# Designing a minibinder for a HicB family protein

The target is a HicB family protein from Bacteroidota: MGHLHYKGYIGSVEYSEEDNSLYGETLGMKRNAITYEGTSISELEADFQEGVDCYLEYCETSGIEPEKAFGDSLSVVIPADIHRKVVLLAERKGVSVDVFVRESLAKRVTAEL

The starting design is a 67-residue minibinder: MIRIIVYHRGRVVAIMTFPKARDSKEPMQIVRQIKKTLLRVARDNGFTEADYKDLFRQAIEQLRAQN

Computed backbone of the complex, before any changes:
Amino acid sequence: MGHLHYKGYIGSVEYSEEDNSLYGETLGMKRNAITYEGTSISELEADFQEGVDCYLEYCETSGIEPEKAFGDSLSVVIPADIHRKVVLLAERKGVSVDVFVRESLAKRVTAEL
Amino acid sequence: MIRIIVYHRGRVVAIMTFPKARDSKEPMQIVRQIKKTLLRVARDNGFTEADYKDLFRQAIEQLRAQN
């Protein structure tokens, strides 16, 4: 299991043979990146948490809204026949396309995680 | 080069220099180093948390102005 979690941010865990150390960076951020490193999992996690705290302090000091990991929107391109079927299924269920997609993804995510 | 000079009661208490950031990862690395340095300065000088926050504010304003 190779991810760190802190204050809503998610970070990778990677190994560098060259440096014989662990490192990583935040996932799902587009404009910003928080990187961290350590020689053990404990050090790596501490460095990750310090990086997140520093980022949040920077945002507060600067008057900037912190970028959330994985924003509330996702853009995908889907085949036209799938798009049509999604519309028809949403209509049959009596919900909007947005609601249908959201519920479908939530169900699949819950089943797999 | 980015140069940051922070003051406490009109006296210089830290001078920091950094290369300009080349990608989205480097700005936060610079901010982390600033924070570590200023926490150490505050500790060594017996500054309050309010003093530290002011030093940090000064540094971040200069960092953003030189970006």
């Amino acid at each position: 299991m190779g991810h760190l979690h802190y204050k809503g941010y998610i970070g990778s865990v990677e190994y560098s043979e060259e440096d014989n150390s662990l490192y990583g960076e935040t996932l799902g951020m587009k404009r910003n990146a928080i990187t961290y490193e350590g020689t053990s999992i404990s050090e790596l996690e501490a460095d990750f948490q310090e990086g997140v705290d520093c980022y949040l302090e920077y945002c507060e000091t600067s008057g900037i809204e912190p970028e959330k990991a994985f924003g509330d929107s996702l853009s995908v391109v889907i085949p036209a026949d799938i798009h049509r079927k999604v519309v028809l299924l949403a209509e049959r269920k009596g919900v909007s396309v947005d609601v249908f997609v959201r519920e479908s993804l939530a169900k699949r995510v819950t089943a797999e995680l | 080069m980015i140069r940051i000079i922070v003051y406490h009661r009109g006296r210089v208490v830290a001078i920091m220099t950094f290369p300009k950031a080349r990608d989205s990862k480097e700005p936060m690395q610079i901010v982390r180093q600033i924070k570590k340095t200023l926490l150490r300065v505050a500790r060594d000088n017996g500054f309050t948390e309010a003093d530290y926050k002011d030093l940090f504010r000064q540094a971040i304003e200069q960092l953003r102005a030189q970006n």

All structures and outcomes here are computed, with each mutation's effect inferred from a predicted complex rather than measured.

## Contacts along both helices

My prediction is that K25D with R64Y weakens binding relative to the reference, the best design so far. The binder's K25, in helix 1, forms a salt bridge with target E25 and rests against A33 and T35. Its R64, in helix 2, hydrogen-bonds to target Y58. The variant has no reliable placement. Aspartate could repel E25, but either mutation may be responsible.

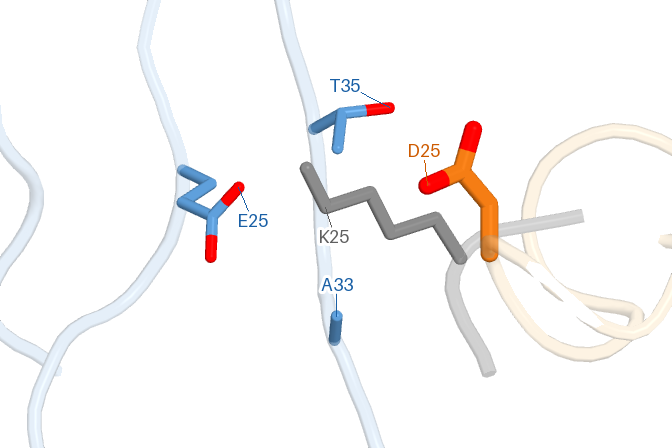
K25D overlaid on the earlier pose by target E25, A33 and T35, with the old side chain gray, the new one orange and target residues blue. Only one of the repeated predictions is pictured each time, with dashes for its possible hydrogen bonds; the text goes by what most predictions agree on, which may be fewer bonds.

Judged against the reference, K25E with K53Y lowers predicted binding. Both lysines make salt bridges, K25 with target E25 and K53, in helix 2, with target E57. The new pose is uncertain, though losing two favorable charge pairs is a plausible cause.

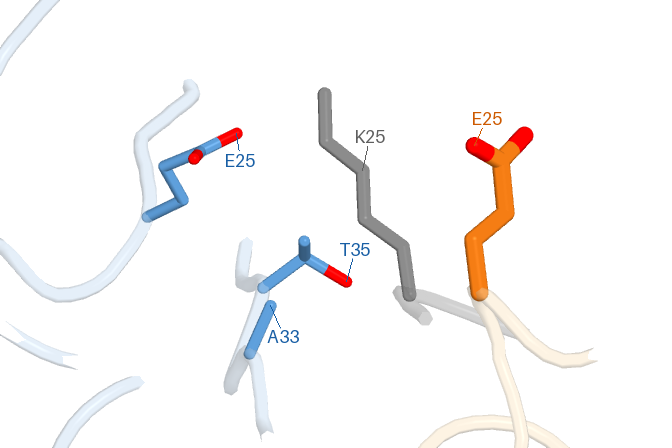
K25E overlaid on the earlier pose by target E25, A33 and T35.

With F56H and R64Q, the binder is expected to hold the target more loosely. F56, in helix 2, lies against target E57, Y58 and T61. Histidine is smaller and more polar, while glutamine shortens the reach at position 64. No dependable pose emerges, and the two effects can't be separated.

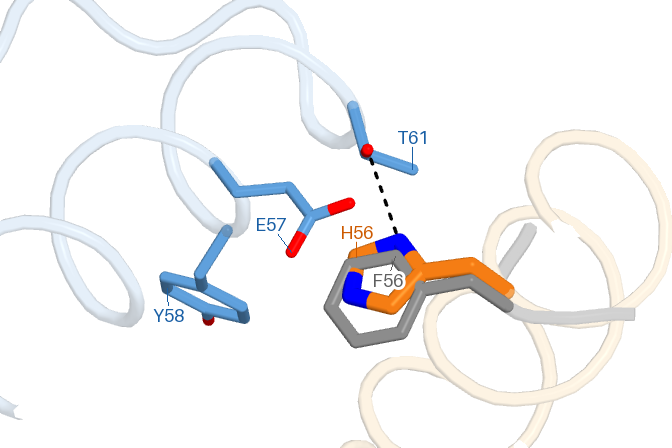
F56H beside target E57, Y58 and T61.

Predicted binding goes down with V31F. This helix 1 valine nestles against target C54 and Y58. The variant doesn't dock convincingly, perhaps because a phenyl ring is too large for the space.

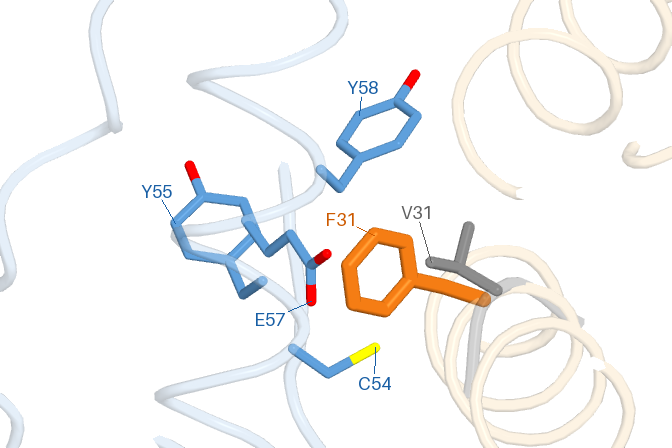
V31F overlaid on the earlier pose by target C54, Y55, E57 and Y58.

## Strand 2 and the middle of helix 1

My prediction is that I15V with Q29R strengthens binding, and this variant becomes the reference. Position 15, in strand 2, makes no consistent target contact with either residue. In helix 1, Q29 hydrogen-bonds to target T35, which R29 only grazes. These contacts don't explain the gain, and neither mutation can take sole credit.

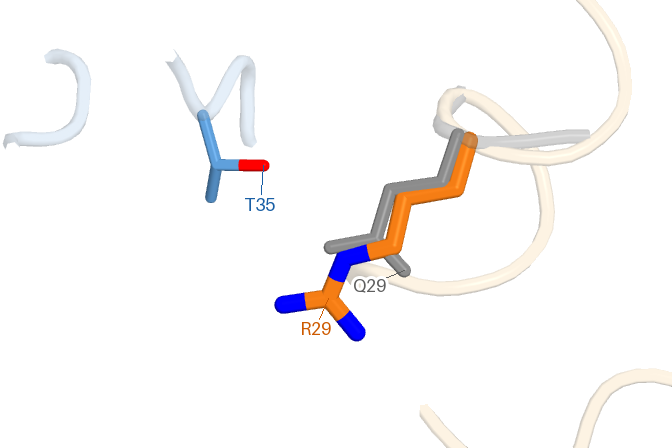
Q29R beside target T35.

Against the new reference, R32K greatly reduces predicted binding. The binder's R32, in helix 1, hydrogen-bonds to the backbone of target T35 and D47, forms a salt bridge with D47, and lies across G51 and C54. Lysine keeps the charge, yet the pose becomes unreliable. The site probably needs arginine's flat guanidinium group, which donates hydrogen bonds in several directions at once.

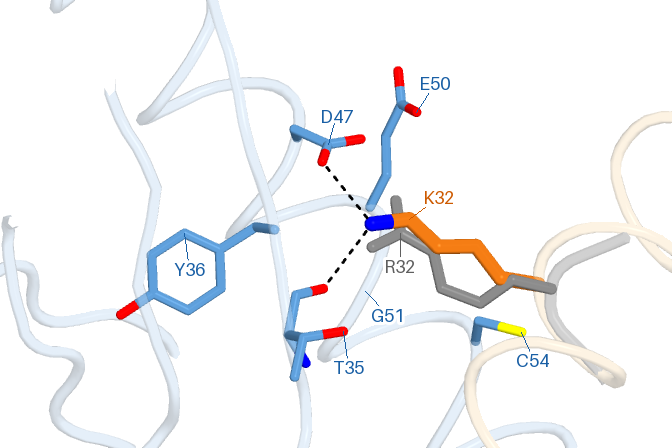
R32K among target T35, Y36, D47, E50, G51 and C54.

With R32M, the modelled hold on the target is also much looser, with no trustworthy pose. Methionine could offer a long nonpolar surface to target G51 and C54, but it can't replace the salt bridge or backbone hydrogen bonds. Packing alone seems insufficient here.

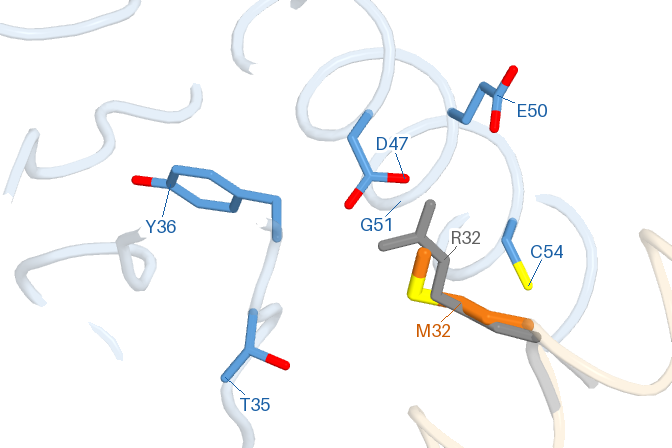
R32M among target T35, Y36, D47, E50, G51 and C54.

## Facing the target's helix

Predicted binding falls sharply with F56T. The binder loses the ring that covers target E57, Y58 and T61, and its placement becomes uncertain. Threonine is probably too small to span that patch, and its branched side chain also suits a helix less well.

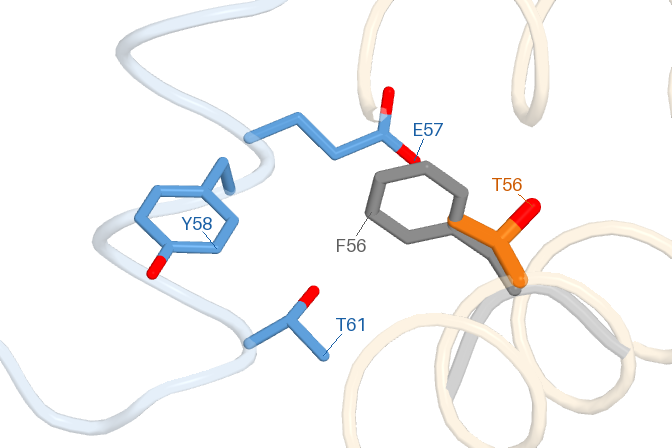
F56T overlaid on the earlier pose by target E57, Y58 and T61.

I expect M28K with K35E to weaken binding. In helix 1, M28 sits against target C54 and Y55, while K35 touches C54 and forms a salt bridge with target E57. The variant finds no clear pose. Putting a charge into a nonpolar contact could hurt, as could facing one glutamate with another.

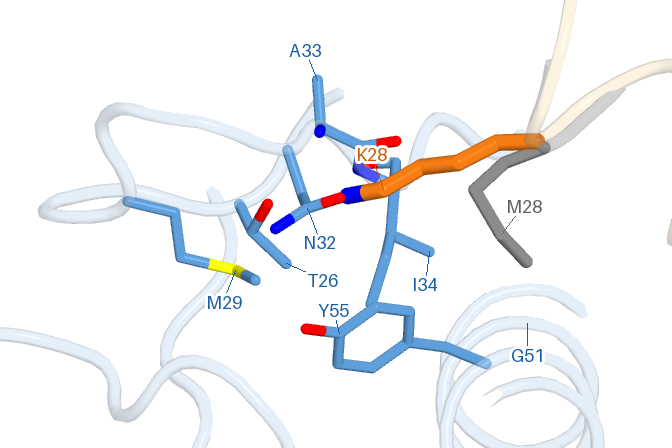
M28K overlaid on the earlier pose by target T26, M29, N32, A33, I34, G51 and Y55.

Compared with the reference, K35Q lowers predicted binding. Glutamine still touches target C54, but its link to target E57 is now a hydrogen bond in place of a salt bridge. The binder's K53 loses its own salt bridge to E57 too. That glutamate appears to prefer positively charged partners.

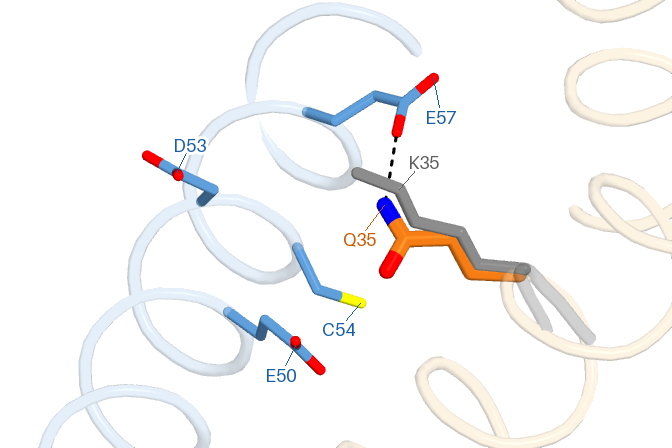
K35Q beside target E50, D53, C54 and E57.

With R32Q and R64M, the binder is predicted to grip far more loosely, and its pose is unresolved. Glutamine can't reproduce R32's salt bridge to target D47, and methionine can't reproduce R64's hydrogen bond to Y58. The earlier single mutations suggest that losing R32 could be enough to explain this.

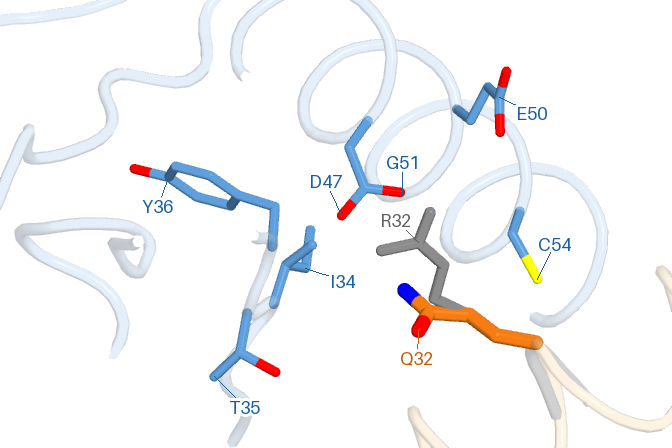
R32Q overlaid on the earlier pose by target I34, T35, Y36, D47, E50, G51 and C54.

## The loop between the helices

Predicted binding goes up with F47Y, which joins the reference. The mutation adds a hydroxyl to a ring in a binder loop, and neither residue makes lasting contact with the target. Any benefit is presumably indirect, since the contacts offer no explanation.

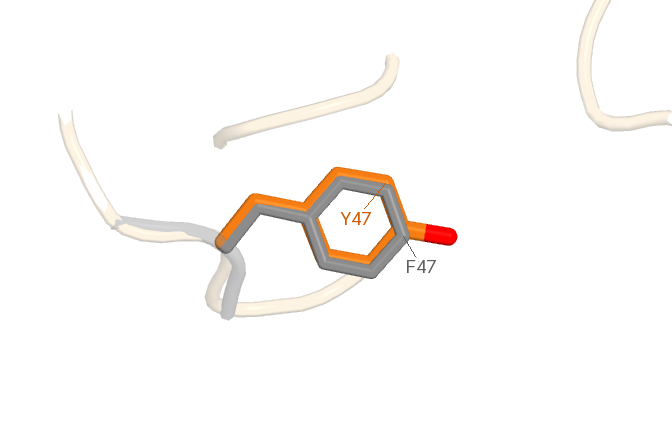
F47Y, with no target residue near enough to draw.

## Around target Y55 and Y58

My prediction is that M28F weakens binding greatly. Methionine contacts target C54 and Y55, whereas phenylalanine keeps Y55, leaves C54, and reaches N32 and Y58. Elsewhere, the binder's K25 loses its packing against target T35, R32 loses a salt bridge to target E50, and R64 no longer rests on Y58. The rigid ring seems to find its own contacts at the expense of the wider fit.

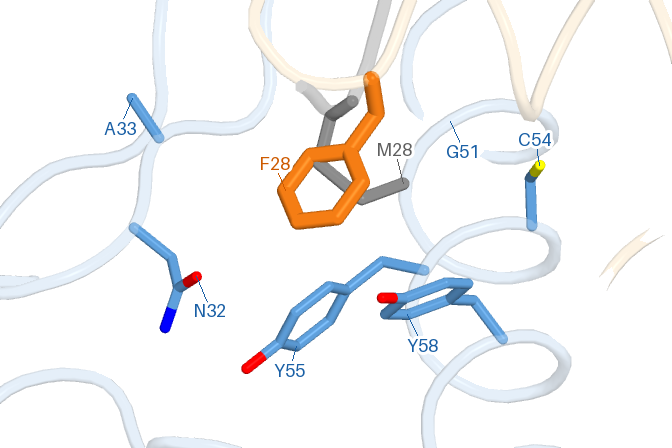
M28F among target N32, A33, G51, C54, Y55 and Y58.

Relative to the reference, F56D with R57K sharply reduces predicted binding. The binder's R57 leans on target T61, next to F56, and the variant can't be placed with certainty. Aspartate removes the ring and brings negative charge near target E57. Given F56T, I suspect position 56, though R57K is untested alone.

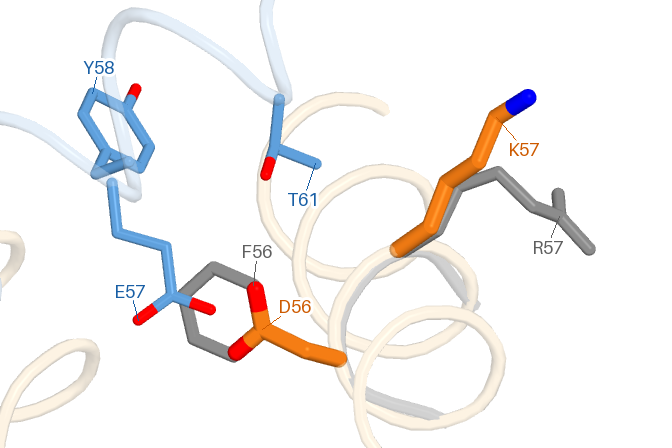
F56D and R57K overlaid on the earlier pose by target E57, Y58 and T61.

With P27F, the binder is predicted to hold the target much more tightly, and this becomes the reference. The helix 1 proline has no regular target contact, but phenylalanine settles against target Y58. The binder's S24 now touches target N32 and hydrogen-bonds to the A33 backbone, and R29 hydrogen-bonds to target T35. The ring likely adds useful packing, and removing proline may also let the helix seat better.

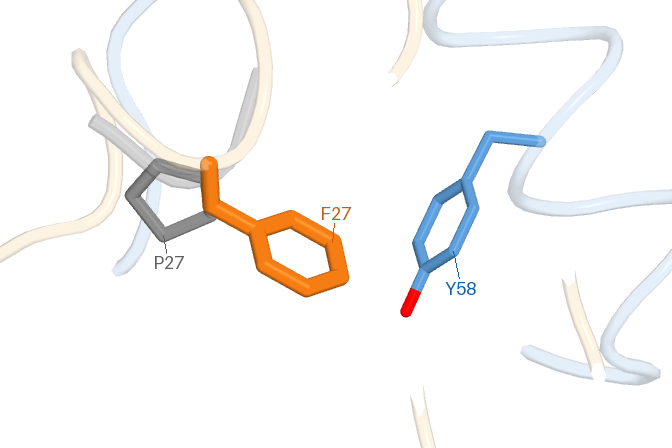
P27F beside target Y58.

Predicted binding drops steeply with M28G and R57E, leaving no credible pose. Glycine removes the side chain that meets target C54 and Y55 and tends to destabilize helices. Glutamate reverses the charge of the residue leaning on target T61. Either could contribute.

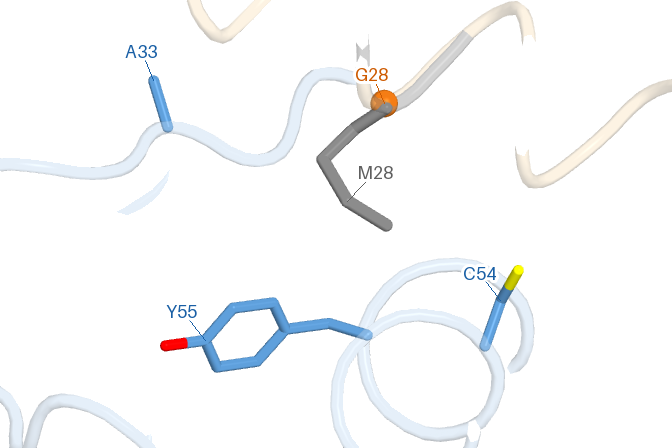
M28G overlaid on the earlier pose by target A33, C54 and Y55.

## What this target wants

The best design carries I15V, P27F, Q29R and F47Y, and is predicted to bind far better than the start, with a confidently modelled interface: MIRIIVYHRGRVVAVMTFPKARDSKEFMRIVRQIKKTLLRVARDNGYTEADYKDLFRQAIEQLRAQN

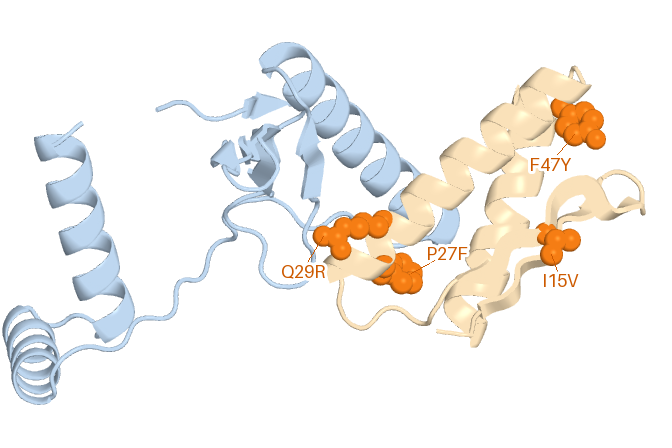
The final complex, with the target pale blue, the binder pale orange and the side chains that differ from the start as orange spheres.

The predictions favor a nonpolar center covering target C54, Y55, Y58 and T61. On the binder, that means flexible methionine at 28, compact valine at 31 and phenylalanine at 27 and 56, alongside the untested I60. Extra bulk pays off at 27, where it reaches Y58, but fares poorly at 28 and 31.

Around that center, they favor positive charges facing the target's acidic residues. Binder position 32 calls for arginine, which engages target D47, E50 and the T35 backbone, and even lysine is a poor substitute. Binder K35 suits target E57. K25, K53, R57 and R64 also look worth keeping, although each was changed only alongside another mutation. V15, R29 and Y47 are retained without a clear explanation for their gains.

The modelled results argue against replacing R32, putting small polar residues at 56, crowding 28 or 31 with rings, and removing or reversing the positive charges that face target E25 and E57.